How does a small protein grip a surface where greasy side chains sit among charged ones, and helices give way to loops with exposed backbone? It has to cover the nonpolar parts without stranding polar groups away from water. That is the problem at this site on the albumin domain of rat vitamin D-binding protein.

The target sequence: LLLLTTMSNRVCSQYAAYGKEKSRMSHLIKLAQKVPTANLEDVLPLAEDLTEILSRCCKSTSEDCMARELPEHTLKICGNLSKKNSKFEECCYETTPMGIFMCSYFMPTAEPLQLPAIKLPTSKDLCGQSATQAMDQYTFELSRRTQVPEVFLSKVLDTTLKTLRECCDTQDSVSCFSTQSPLMKR

The starting binder, a 67-residue miniprotein: DDKLDDYITDDEFKLLQRLIYIMLASEPDDDELSEEEAARKARRRAQALIEFEELVQKVRDRKAAAQ

The two are predicted to dock like this:
């Protein structure tokens, strides 16, 4: 159908431009901005699941790849989010998986939560075995606090986290982290 | 807002990054501020939001003019 092809082209164009990891981060940012009241555990699996679907479908010659993958994905959307957010509950009344997906995908950002200001990850967080988890937590917490356009937020996050991760290769990562924090403040 | 980041200059991006930090990040002494210091910080955050919105609109206008 025209709608399926149009949607597939849109999501795959972004995937091709970003690559797998940046696409995953982009989806996490967007979900955090759409449902800031959810927890990371509610939205991260959805971002990961969509990214894996795109990794399979965007290189596939099958025109119906997304149509085959979306039913299970949309069950996860609704299972994780319908009781946490009334707009997602409404999306889950759509009659087709594509309808549910489009409702979710095009949902506008919500008003940010009034939460305490976020602390940057520490060297212990970013240089250890849980670095990916710490980066995802920071990405989620920053994103749920703002309606900053995703393209800017993802670039800021990529720059910030990459710079801090580079500190892990220095002799004194604690000192390196302290030095880099003022750069973002300026 | 597709590809909006293609229309921001390096200097504008550094400013954007700083404004996001001012608006959203904690500083080590935030819990120890006097009422007057907290009020000044709140005004700085509010001003940063205004400047942020102006920068985003400038970049949006630049993209629109390029199309």
């Amino acid at each position: 159908l025209l709608l399926l092809t149009t949607m597939s082209n849109r999501v795959c164009s972004q995937y091709a431009a970003y690559g797998k990891e940046k696409s995953r981060m982009s989806h996490l940012i967007k979900l955090a901005q759409k449902v800031p009241t959810a927890n990371l555990e509610d939205v991260l699996p959805l971002a990961e699941d969509l990214t894996e679907i795109l990794s399979r479908c965007c290189k596939s010659t099958s025109e119906d790849c997304m149509a085959r993958e979306l039913p299970e994905h949309t069950l996860k959307i609704c299972g994780n989010l319908s009781k946490k957010n009334s707009k997602f509950e409404e999306c889950c009344y759509e009659t087709t998986p594509m309808g549910i997906f489009m409702c979710s995908y095009f949902m506008p950002t919500a008003e940010p939560l009034q939460l305490p200001a976020i602390k940057l990850p520490t060297s212990k967080d970013l240089c250890g075995q849980s670095a990916t988890q710490a980066m995802d937590q920071y990405t989620f917490e920053l994103s749920r606090r703002t309606q900053v356009p995703e393209v800017f937020l993802s670039k800021v996050l990529d720059t910030t986290l990459k710079t801090l991760r580079e500190c892990c290769d220095t002799q004194d990562s604690v000192s390196c982290f302290s030095t880099q924090s003022p750069l973002m403040k300026r | 807002d597709d590809k909006l980041d293609d229309y921001i200059t390096d200097d504008e991006f550094k400013l954007l990054q700083r404004l996001i930090y001012i608006m959203l990040a904690s500083e080590p002494d935030d819990d120890e501020l006097s009422e007057e210091e907290a009020a000044r910080k709140a005004r700085r955050r509010a001003q940063a939001l205004i400047e942020f919105e102006e920068l985003v609109q400038k970049v949006r206008d630049r993209k629109a003019a390029a199309q």

Every structure here, and every call on whether binding rises, falls or holds, is computed rather than measured. Each mutant is built from and compared with the incumbent, the best design so far. Residue numbers above 67 always belong to the target.

What is the predicted verdict on L4I with A25Y: tighter, looser or the same binding? Tighter, and this mutant becomes the incumbent. The binder's loop residue Ala25 only grazes the target, whereas Tyr25 lies against Ile118, Leu120, Tyr138 and Leu142 and hydrogen-bonds to Tyr138. Position 4, in the first helix, touches Phe152 either way. The tyrosine looks the likelier contributor, though the changes arrive together.

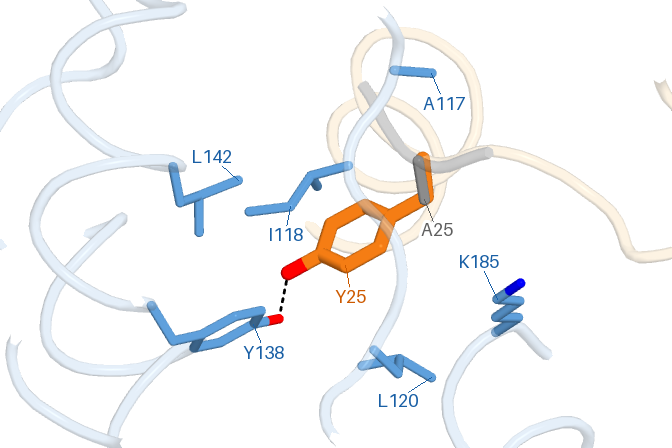
A25Y, with the old side chain gray, the new one orange, and target residues including Ile118, Leu120 and Tyr138 blue. Here and below, any dashes link polar atoms that lie close in one sampled model; a bond that most other predictions lack is treated as absent in the text.

Is D2P with S26R likely to harm binding? Yes, it is predicted to, and the incumbent stays. In the binder's loop, Arg26 keeps the backbone hydrogen bond to Ile118 but loses serine's additional one, and brings positive charge near Lys119. Pro2 brushes the target where Asp2 had no steady contact, while nearby Asp5 loses its packing. Either change could be responsible.

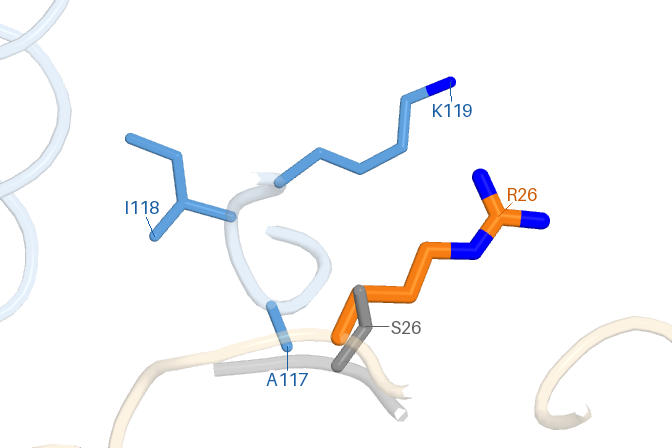
S26R beside the target's Ala117, Ile118 and Lys119.

What is the predicted effect of Y25A with S26R? Negative, and strongly so. The binder can no longer be placed reliably on the target, so there are no new contacts to read. Losing the tyrosine's packing and the serine's hydrogen bonding together may leave the loop too little to hold on with.

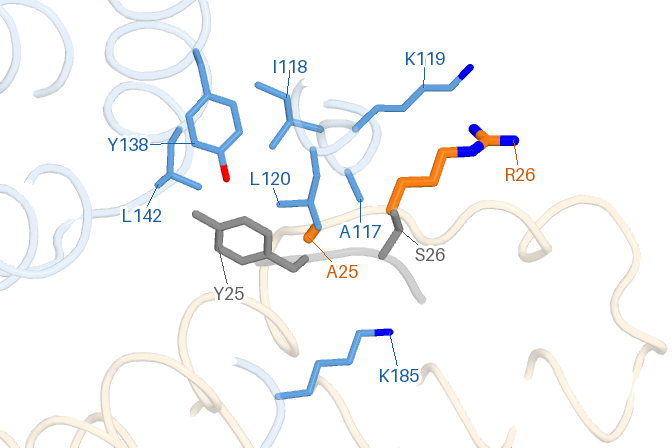
Y25A and S26R with the target's Ile118, Lys119 and Tyr138.

Does Y21H with Y25A come out tighter, looser or the same in the model? About the same, so neither is kept. Ala25 barely reaches the surface that tyrosine covered. However, His21 in the second helix trades Tyr21's hydrogen bond to Thr160 for one to Tyr138 and rests against Pro182 and Leu183, which may compensate.

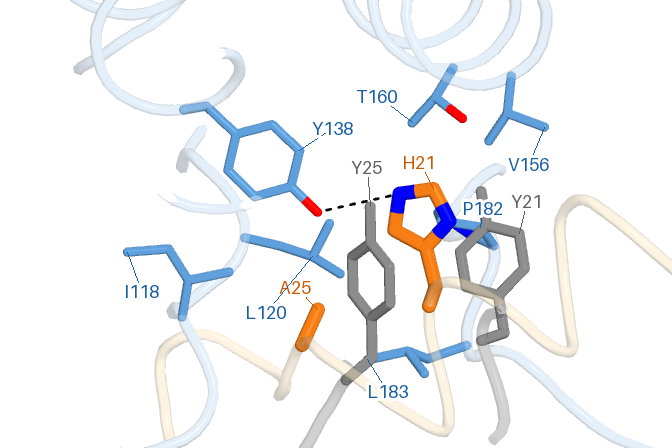
Y25A and Y21H near the target's Tyr138, Thr160, Pro182 and Leu183.

Should we expect Y21I with L24W to hurt binding? Yes, the predicted loss is large. Ile21 touches Pro182 but cannot make tyrosine's hydrogen bond to Thr160. Trp24, also in the second helix, keeps leucine's partners, yet neighboring Tyr25 loses its contact with Ile118 and its bond to Tyr138. The bulky indole may be displacing it.

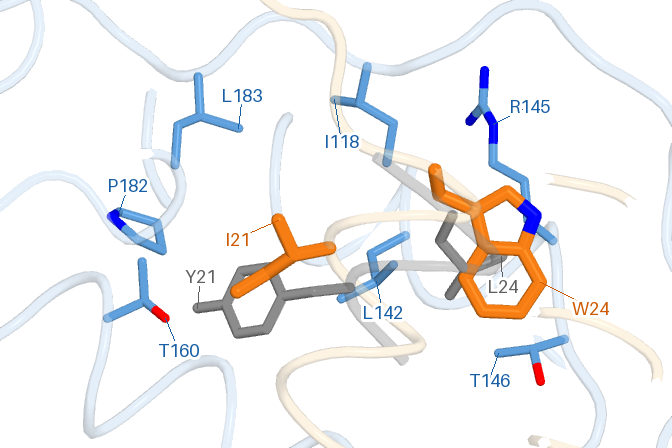
L24W and Y21I among the target's Leu142, Arg145, Thr160 and Pro182.

What is the computed effect of R45V with F52V on binding? Neutral, and the incumbent stands. Both changes are in the third helix. Arg45 had only a glancing contact with Ala117 to lose. Phe52 rests on Val148 and Pro149, while valine scarcely reaches Val148, suggesting that the ring is dispensable in this pairing.

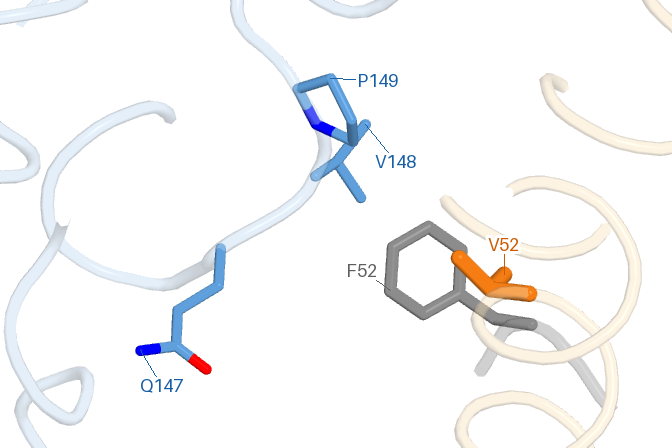
F52V opposite the target's Gln147, Val148 and Pro149.

Tighter, looser or the same: what is predicted for I4L with E53K? Tighter, and both changes carry forward. The restored Leu4 touches Pro149 as well as Phe152, perhaps because its branching suits the spot. Position 53, in the third helix, has no steady target contact before or after, so the contacts cannot explain any contribution from its charge reversal.

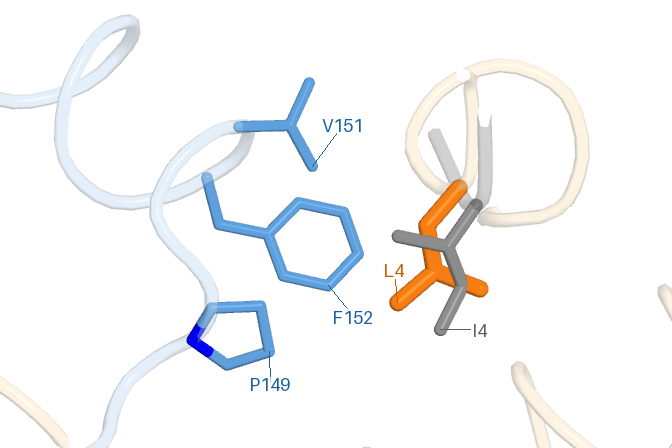
I4L beside the target's Pro149, Val151 and Phe152.

Is D2P with D5I likely to be harmful? No, it is predicted to be neutral, and the incumbent stays. The first helix gives up salt bridges from Asp2 to the target's Arg10 and from Asp5 to Lys155. Ile5 still meets Val151 and Phe152, and a better nonpolar match there may offset the loss.

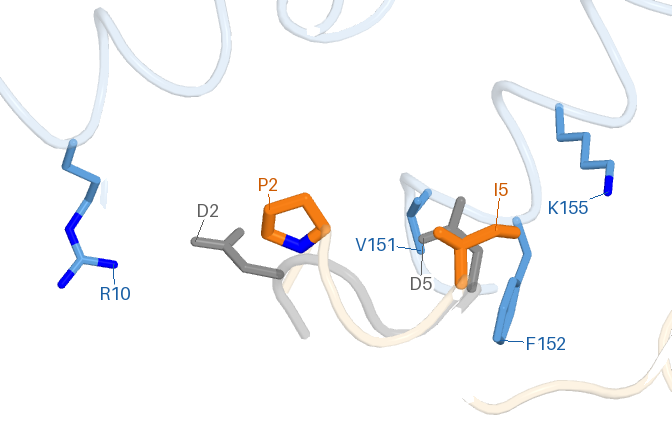
D5I and D2P with the target's Arg10, Val151, Phe152 and Lys155.

What effect is R18Y with Y25W expected to have on binding? A strongly negative one. In the binder's second helix, Tyr18 gains contacts from Met184 to Arg186, where arginine hardly touched. But Trp25 keeps only Leu120 of tyrosine's partners, adding Ser181 and losing the bond to Tyr138. The larger ring seems unable to settle in the same place.

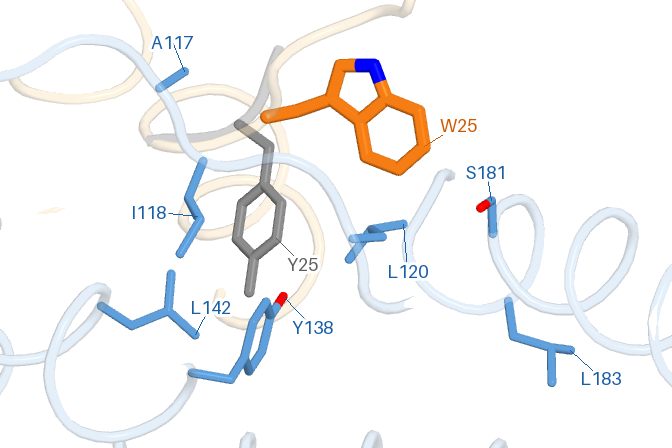
Y25W among the target's Ile118, Leu120, Tyr138 and Ser181.

What is the modelled verdict on D5Q with L24R? Much looser. Gln5 touches only Val151, losing Phe152 and the salt bridge to Lys155. Arg24 keeps the backbone bond to Ile118 and adds a hydrogen bond to Arg145's backbone, but lets go of Thr146. Placing a charge against Leu142 and Arg145 is plausibly costly, though both changes may contribute.

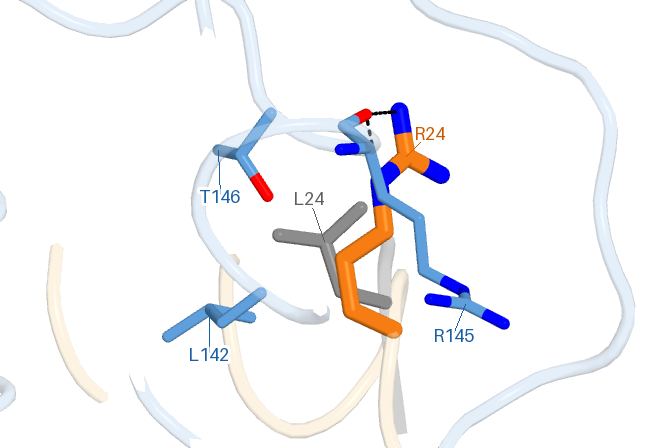
L24R against the target's Leu142, Arg145 and Thr146.

Is binding likely to suffer from E27S with F52I? Yes, it is predicted to weaken. Loop position 27 makes no lasting target contact in either form. Ile52 loses Pro149 and only skims Val148, which the binder's Ile20 also releases. Since valine was tolerated at 52, the missing ring alone is an incomplete explanation.

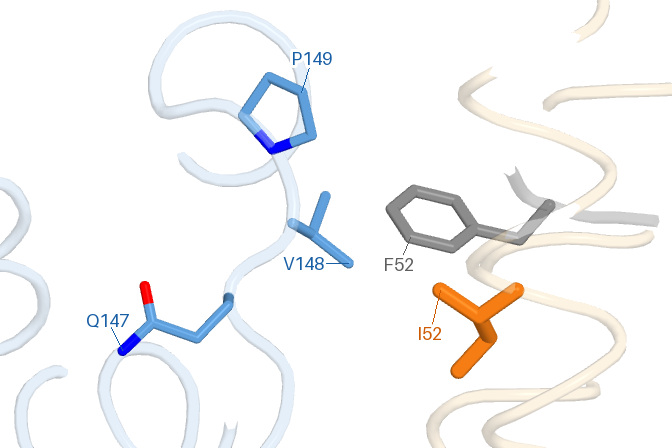
F52I facing the target's Gln147, Val148 and Pro149.

How does D5I with S26D affect predicted binding? Negatively. Ile5 keeps aspartate's packing partners without the salt bridge. Asp26 gains a salt bridge to Lys119 but loses serine's hydrogen bonding to the Ile118 backbone, while Leu24 slips off Leu142. The new charge pair may not repay those losses.

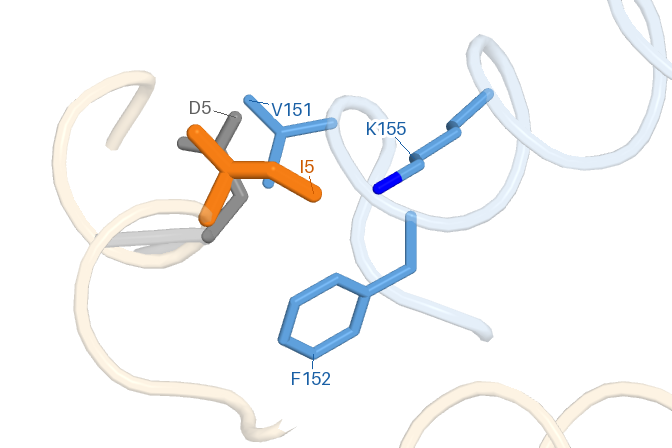
D5I beside the target's Val151, Phe152 and Lys155.

Is D5I with S26R predicted to bind tighter, looser or the same? Slightly tighter, making this the incumbent. Ile5 sits on Val151 and Phe152 and leaves Lys155. Arg26 lies along Ala117 and Lys119 and retains the backbone bond to Ile118. Only position 26 differs from the previous mutant, so arginine outranks aspartate here despite the nearby lysine. Its earlier poor showings suggest that its value depends on context.

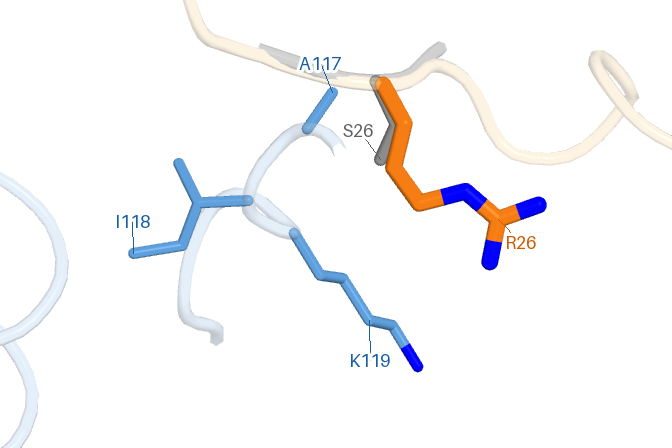
S26R alongside the target's Ala117, Ile118 and Lys119.

Would M23V with R26D be expected to damage binding? Yes, the predicted drop is large. Val23, in the second helix, loses methionine's faint touch on Val148. Asp26 keeps arginine's contacts, backbone bond included, while Phe13 loses Phe152 and Leu24 loses Arg145. Aspartate again accompanies a decline, but the contacts at the changed positions do not explain its size.

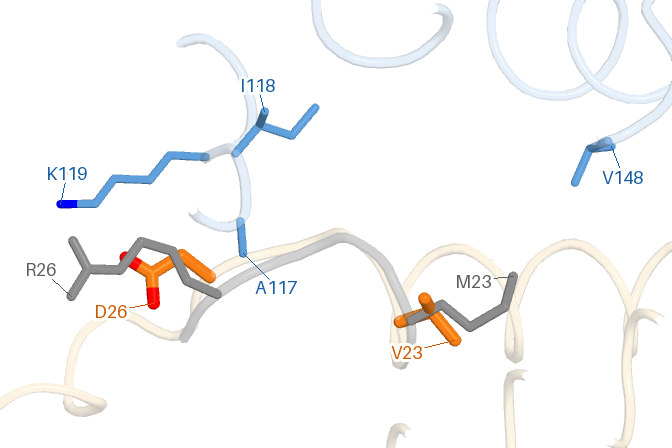
R26D and M23V with the target's Ile118, Lys119 and Val148.

What is the predicted effect of Y25A with F52I? Neutral, so the incumbent remains. Ala25 retains only Leu120 from tyrosine's broad footprint, and Ile52 leaves Pro149 and barely meets Val148. The contacts do not explain why so much lost packing costs so little, a caution against calling Tyr25 essential.

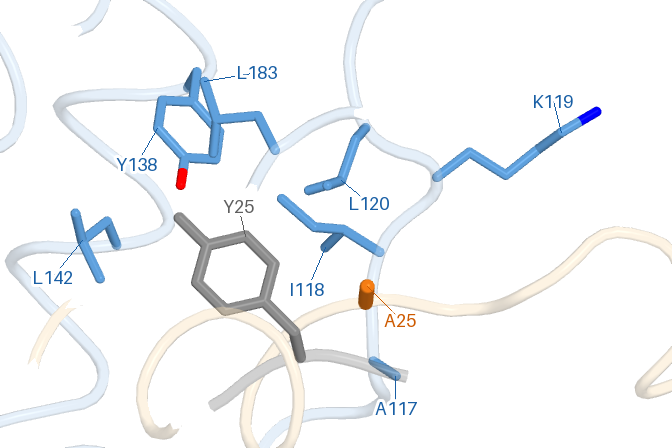
Y25A near the target's Ile118, Leu120, Tyr138 and Leu142.

What verdict does the model give F13L with Y25W? Far looser. In the second helix, Phe13 spans Phe152, Lys155 and Val156, whereas leucine reaches only Lys155. Trp25 holds just Leu120 and lacks the bond to Tyr138. Because alanine can be tolerated at 25, awkward bulk may matter more than missing contacts, though the loss at 13 could share the blame.

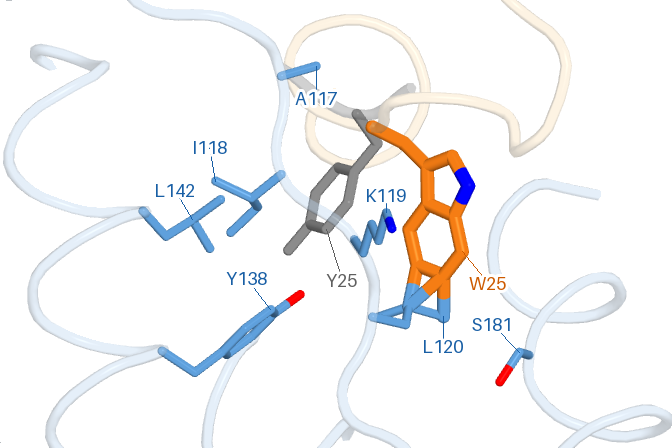
Y25W with the target's Ile118, Leu120, Tyr138 and Leu142.

The best design overall is the mutant that added D5I with S26R. It differs from the start by D5I, A25Y, S26R and E53K, ranks far above it in predicted binding, and has a confidently modelled interface.

Its sequence: DDKLIDYITDDEFKLLQRLIYIMLYREPDDDELSEEEAARKARRRAQALIEFKELVQKVRDRKAAAQ

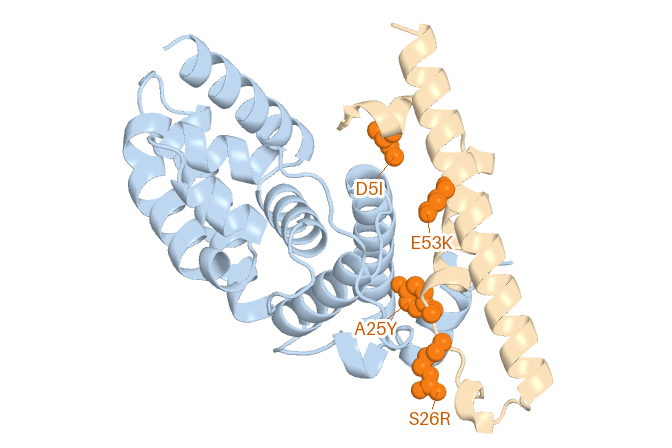
The final complex, with the target pale blue, the binder pale orange, and side chains that differ from the start as orange spheres.

The predictions favor a binder that covers two largely nonpolar patches. Around the target's Phe152, that means aliphatic side chains at binder positions 4, 8 and 16 and phenylalanine at 13, with isoleucine or aspartate workable at 5. Ile20, Phe52 and Val56 extend the cover to Val148 and Pro149, although 52 can sometimes be smaller.

At the patch around Ile118, Tyr138 and Leu142, they favor leucine at 24 and tyrosine at 25, with the backbones of 24 and 26 hydrogen-bonded to Ile118. Alanine can stand in at 25 in some combinations, and 26 takes serine or, in the right company, arginine.

The choices to avoid, with the caveat that each came paired with another change, are tryptophan at 24 or 25, arginine at 24, and aspartate at 26, however inviting Lys119 looks. In these models, side chains that fit the surface seem to count for more than added bulk or an extra salt bridge.